Our target is a polymerase beta nucleotidyltransferase domain-containing protein from Thermoproteaceae.

The target sequence, possibly a single domain: MRLVYRIDVETALERIRPILSKRRLAVLFGSALYSQEVHDIDILIDGRDLEEALRLAAELELAIRAPADVVPLELAPPCLVAEALAKGVIITADPDYLDGAAYLAVGQCQDLLLKLREVGIIL

The starting nanobody, numbered sequentially rather than by an antibody scheme: EVQLVESGGGLVQPGGSLRLSCAASGRTFIINSMGWFRQAPGKGRELVASIIDYNDSTYYPDSVEGRFTISRDNAKRMVYLQMNSLRAEDTAVYYCAAARGGIGSGEYDYWGQGTQVTVSS

Predicted structure:
Amino acid sequence: MRLVYRIDVETALERIRPILSKRRLAVLFGSALYSQEVHDIDILIDGRDLEEALRLAAELELAIRAPADVVPLELAPPCLVAEALAKGVIITADPDYLDGAAYLAVGQCQDLLLKLREVGIIL
Amino acid sequence: EVQLVESGGGLVQPGGSLRLSCAASGRTFIINSMGWFRQAPGKGRELVASIIDYNDSTYYPDSVEGRFTISRDNAKRMVYLQMNSLRAEDTAVYYCAAARGGIGSGEYDYWGQGTQVTVSS
Repeated sequence: MRLVYRIDVETALERIRPILSKRRLAVLFGSALYSQEVHDIDILIDGRDLEEALRLAAELELAIRAPADVVPLELAPPCLVAEALAKGVIITADPDYLDGAAYLAVGQCQDLLLKLREVGIIL
Repeated sequence: EVQLVESGGGLVQPGGSLRLSCAASGRTFIINSMGWFRQAPGKGRELVASIIDYNDSTYYPDSVEGRFTISRDNAKRMVYLQMNSLRAEDTAVYYCAAARGGIGSGEYDYWGQGTQVTVSS
């Protein structure tokens, strides 16, 4: 039997929100959307700076005393971004940045899906 | 899993005021926005106020603009609708609703049971 990390998502959000409040975008996504307790916390942030994302993840881990993953929006697969923006919990956002990111991610995801259908990988 | 319970409805005279409350419980952290809807007999549900969770941006249709105010407390588990200058046409069942998700949803996933507001002499 594998041990499951028991992080109360509400408490985790409370602790990480002040750390993320100055971002142009921070969105909770992943398993935390469907559970009260999870293995880790997944956060989508603005930009493309992987080193910054890793430092931020370490800061979040210290605050919640559990694993945290931080994914820069511009480095993530477009369908992952589109789903996160559509279903995720918005921690903070610049509304214009959010609208632009959502528009782009949806279009890129739809374009990818159409290409996969053309080559017969999906229906 | 989110539960919503409205309270505060009742009978009020035209020109009067009433404050509705909505208590949310369960996994409320997944809620992106809250709204109030109303439904008069024989009519469809009409949005009368909404508030976005992360920035408190509000929306009101013209029919209630300036008379109704949506607000919430610091714990984000209570949402209120202050209704002022009430008119007979405001008579309806009022529903609290909550939407999960970030962008483009437009759909409210969770609904309360409703509370009756009657504006009558």

Every structure and outcome here comes from computation, and none is measured in the lab.

We begin with Y54V and G101S in the binder, a pair predicted to weaken binding greatly. Y54, in CDR2, rests against the target's I90 and A93, while G101, in CDR3, only grazes target residues A86 to G88. The variant has no reliable bound position, and either swap could be responsible.

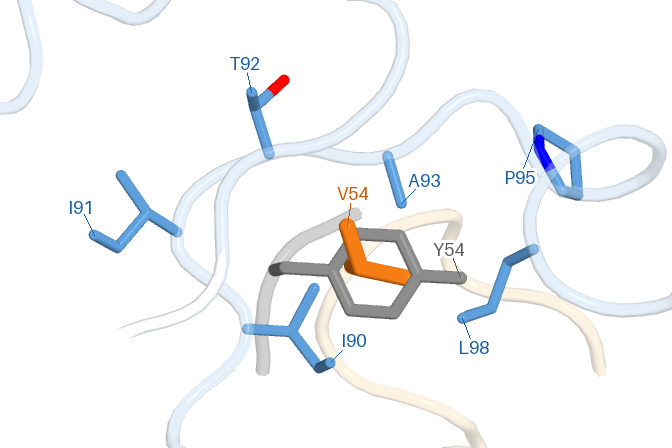
Y54V near the target's I90, T92 and A93, with the old side chain gray, the new one orange and target residues blue. The close-ups each come from a single predicted structure, whose polar contacts are dashed; some don't hold up in repeat predictions, and the text doesn't count them.

With T28S in CDR1, computed binding goes down sharply. The threonine just brushes the target's E10, and serine removes only a methyl group, yet the model can no longer place the binder with confidence. The contacts don't explain it.

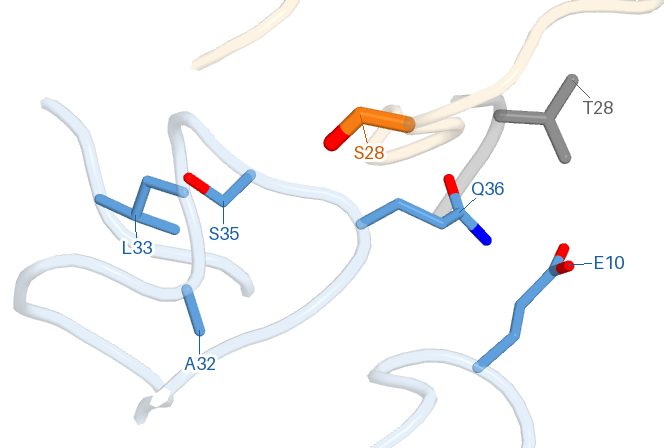
T28S, laid onto the earlier pose, near the target's E10 and L33.

N32D, also in CDR1, is expected to hurt badly. The asparagine lightly touches the target's I90, and with aspartate the pose becomes uncertain. A negative charge may be costly beside that hydrophobic residue.

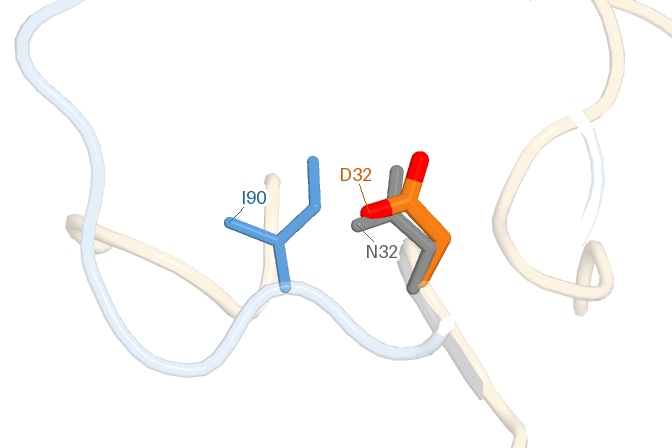
N32D, laid onto the earlier pose, beside the target's I90.

Next is A99R in CDR3, which is predicted to strengthen binding. Neither alanine nor arginine makes steady contact with the target, so the effect may be indirect, perhaps through the loop's shape. This variant becomes our working design.

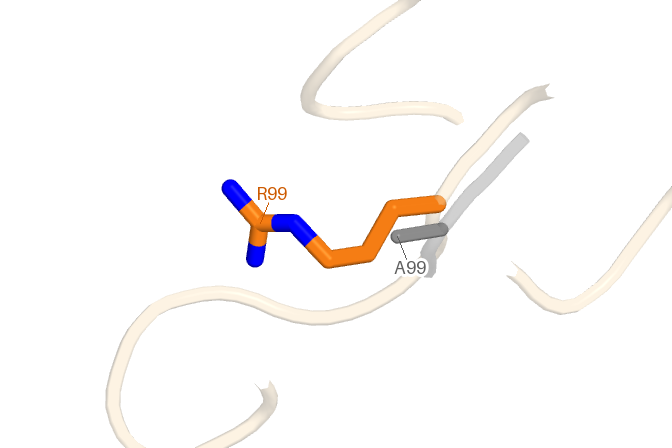
A99R, with no target residue close enough to draw.

Combine I30G with D53F and the binder is far less likely to bind, by the model. I30 in CDR1 skims the target's L33 and V89, and D53 in CDR2 has no lasting contact. No dependable complex emerges. Glycine could loosen one loop, or phenylalanine crowd the other.

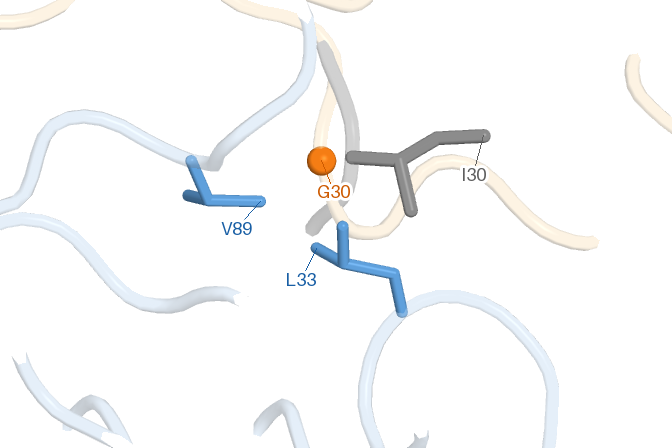
I30G near the target's L33 and V89.

Y54N with R100L is predicted to diminish binding severely. This removes both the ring lying on the target's I90 and A93 and the CDR3 arginine that hydrogen-bonds to the backbone of the target's L33. The pose is left unresolved, and we can't divide the blame.

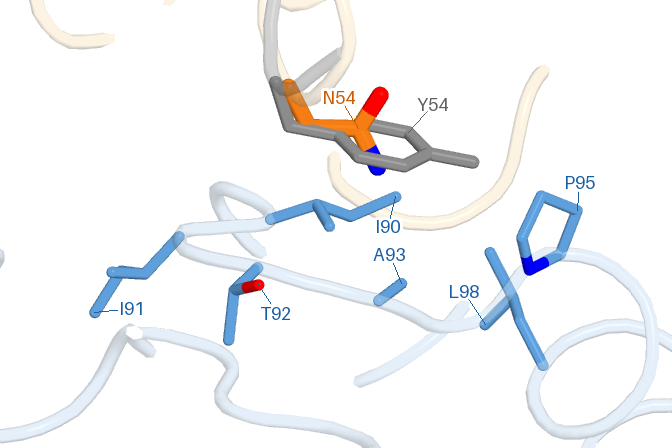
Y54N, laid onto the earlier pose, near the target's I90 and A93.

For R27H plus G102S, computed binding drops steeply. R27, in CDR1, hydrogen-bonds to the target's L33 backbone and leans on its Y34 and Q36. G102, in CDR3, bonds backbone to backbone with the target's A86. Histidine shortens the reach at one site, serine adds bulk at the other, and the model finds no convincing fit.

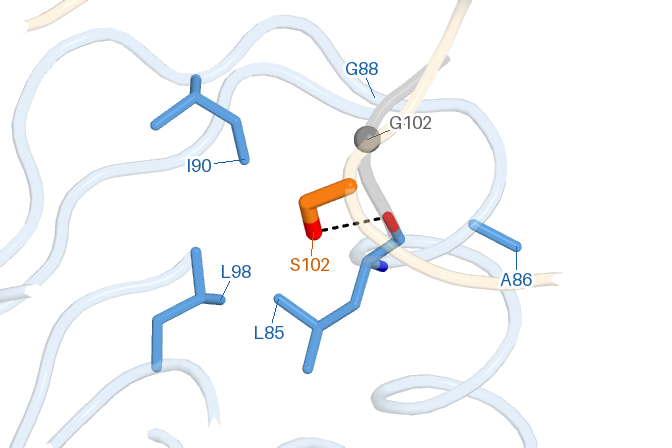
G102S among the target's L85, A86 and G88.

R27Q together with N55D is expected to hurt a great deal. Glutamine loses the arginine's hydrogen bond and only grazes the target's L33 and Y34, while position 55 in CDR2 gives up its faint touch on the target's P95. The binder's R100 also loses its bond to L33, and G102 switches partners from the target's A86 to L85. New packing by the binder's F29 and I103 apparently cannot compensate.

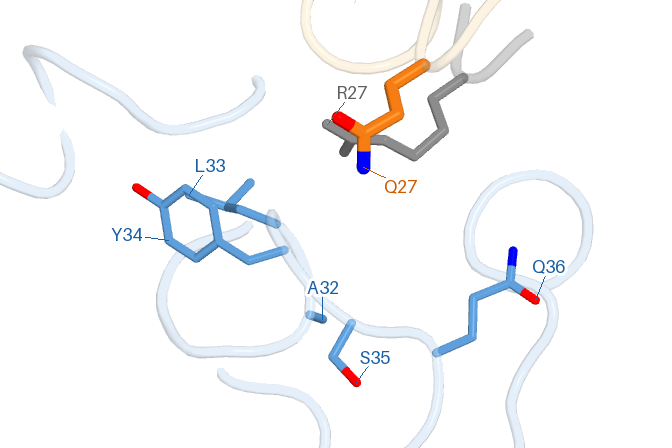
R27Q beside the target's L33, Y34 and Q36.

Now take F29Y and Y54F, which are predicted to weaken binding. In CDR1, F29 nestles against the target's V9, E10 and L13. Tyrosine keeps V9 and L13, trades E10 for L28, and hydrogen-bonds to the target's A32 backbone. F54 still covers the target's I90 and A93. Burying a hydroxyl at 29 may cost more than the bond repays, or the one removed at 54 may matter.

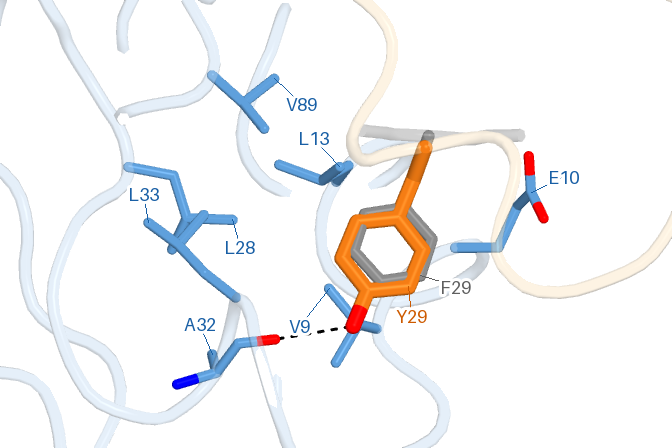
F29Y among the target's V9, L13, L28 and A32.

Y54R, on its own, sends computed binding far down. The tyrosine's packing on the target's I90 and A93 gives way to no trustworthy pose at all. A flexible, charged side chain is probably a poor substitute for a flat ring on this nonpolar patch.

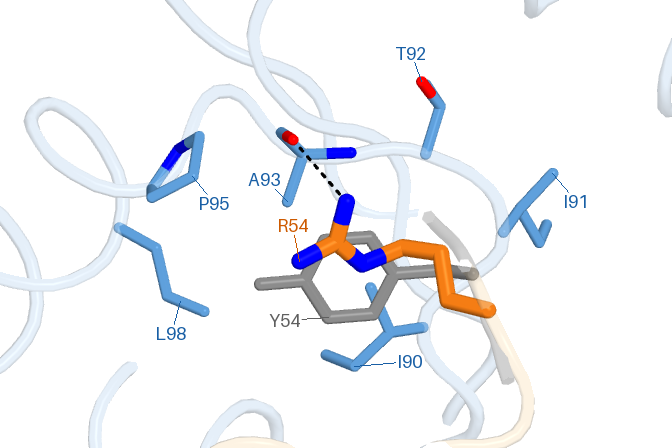
Y54R near the target's I90, T92 and A93.

I52E in CDR2 is predicted to boost binding. Neither residue holds a contact with the target, but the binder's nearby Y54 now also reaches the target's T92, so the swap may help seat that ring. The working design now carries A99R and I52E.

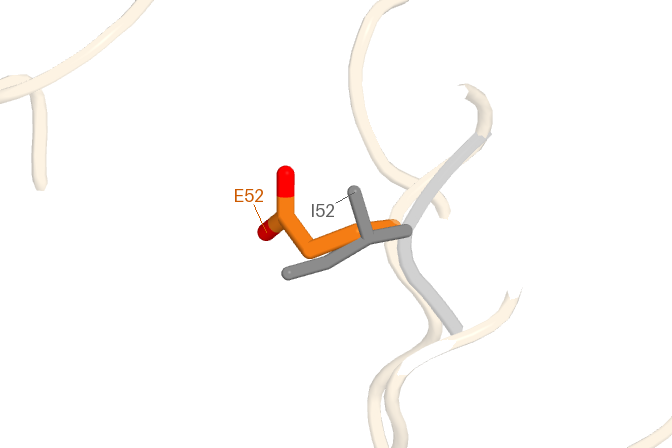
I52E, with no target residue within drawing range.

A variant with I30S and I103V is less likely to bind, by the model. In CDR3, I103 bonds backbone to backbone with the target's L85 and presses against its L85, L98, D99 and A102. The shorter valine keeps the bond but packs against only L98 and A102. Serine at 30 loses the light touch on the target's L33, and the binder's R100 loses its hydrogen bond there.

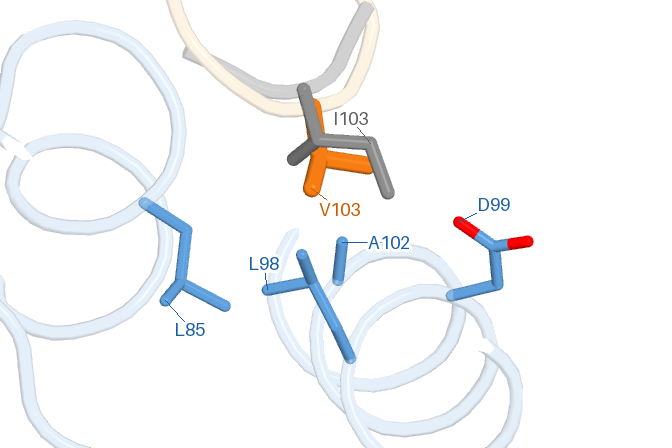
I103V beside the target's L85, L98, D99 and A102.

Pairing S33A with I103V is expected to help. Valine makes the same contacts as in the previous variant, and position 33 in CDR1 has no steady partner either way. This time the binder's R100 keeps its bond and gains packing against the target's Y34. The contrast suggests that I30S was harmful, S33A is useful, or both, and valine's own effect remains unknown. Both swaps join the working design.

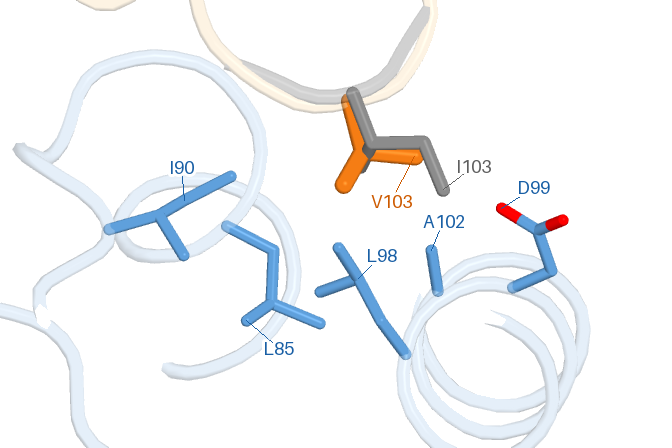
I103V with the target's L85, I90, L98 and A102.

G102M is predicted to weaken binding drastically. Methionine lies against the target's L85, but the glycine's backbone bond to A86 disappears. The binder's V103 loses its bond to L85 and its contact with the target's A102, and R100 lets go of the target's L33 backbone. A bulky side chain seems to pry the loop away.

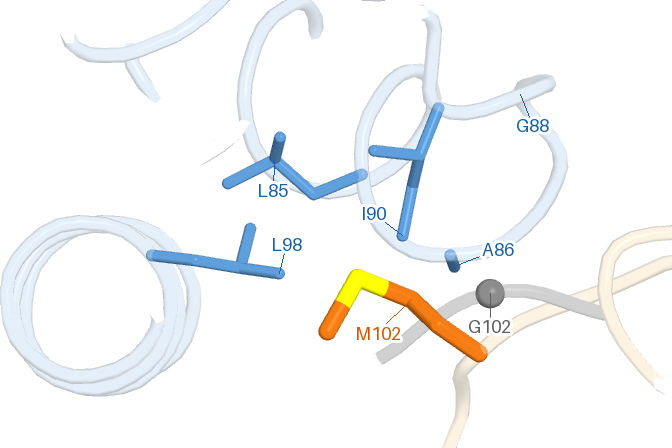
G102M near the target's L85, A86 and I90.

With G102N, computed binding goes down. Asparagine preserves the bond to the target's A86, adds hydrogen bonds to its L85 and G88 backbones, and contacts its I90. But the binder's V103, while gaining contact with A86, loses its L85 bond and its packing on the target's L98, and R100 comes off the target's Y34. The new bonds appear not to repay what the neighbors give up.

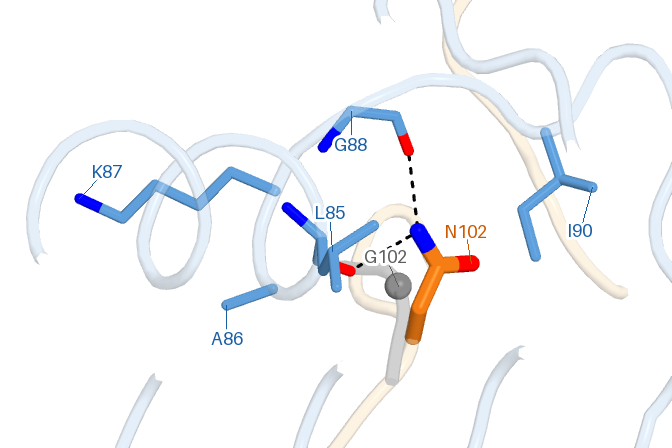
G102N among the target's L85, A86, G88 and I90.

R100F is expected to hurt. Arginine hydrogen-bonds to the target's L33 backbone and rests on its Y34, whereas phenylalanine merely brushes its K87 and G88. The ring has no hydrogen-bond donor, which plausibly accounts for the loss.

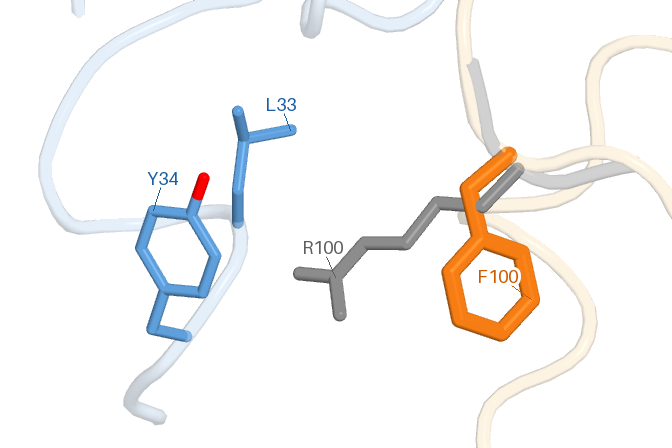
R100F near the target's L33 and Y34.

Y54I leaves the binder much less likely to bind, by the model. Tyrosine spans the target's I90, T92 and A93, and with isoleucine no clear binding mode is found. Being hydrophobic seems insufficient here: among the replacements at 54, only the variant with phenylalanine retains a credible pose.

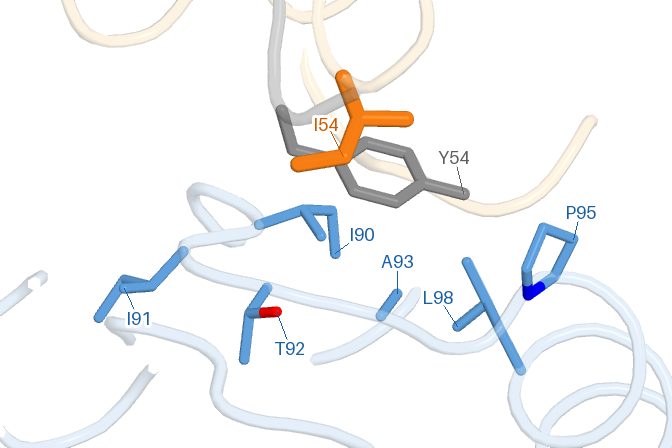
Y54I near the target's I90, T92 and A93.

The best design overall carries S33A, I52E, A99R and I103V. It has a confidently modelled interface and is predicted to bind much more strongly than the starting nanobody.

Its sequence: EVQLVESGGGLVQPGGSLRLSCAASGRTFIINAMGWFRQAPGKGRELVASIEDYNDSTYYPDSVEGRFTISRDNAKRMVYLQMNSLRAEDTAVYYCAARRGGVGSGEYDYWGQGTQVTVSS

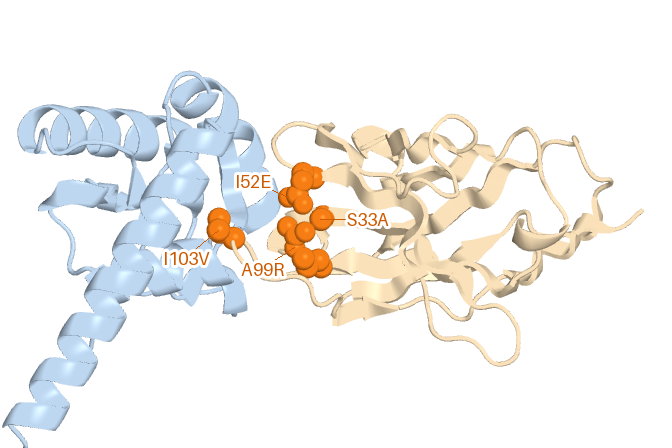
The final complex, with the target pale blue, the binder pale orange and side chains that differ from the start as orange spheres.

So what does this target want? The predictions favor aromatic rings on its hydrophobic patches: the binder's F29 against V9, E10 and L13, and Y54 across I90, T92 and A93. They favor long hydrogen-bond donors, arginines at binder positions 27 and 100, to reach the target's L33 backbone and lie on its Y34. The framework's R77, never varied, adds a salt bridge to the target's E10.

They also favor a close fit to the target's backbone. The binder's N32, a neutral amide, bonds to it at G88 and I90 in the final model. Glycine at binder position 102 lets the main chain pair with the target's A86, and a branched hydrophobic residue at 103 pairs with L85 while filling the space by L98 and A102.

The things to avoid, by these predictions, are a nonaromatic residue at binder position 54, a side chain at 102, an acid at 32, loss of the arginine at 100 and probably at 27, and trimming T28 or perhaps I30. Every predicted gain includes a swap with no steady target contact, so the model favors keeping the anchors and tuning the residues around them.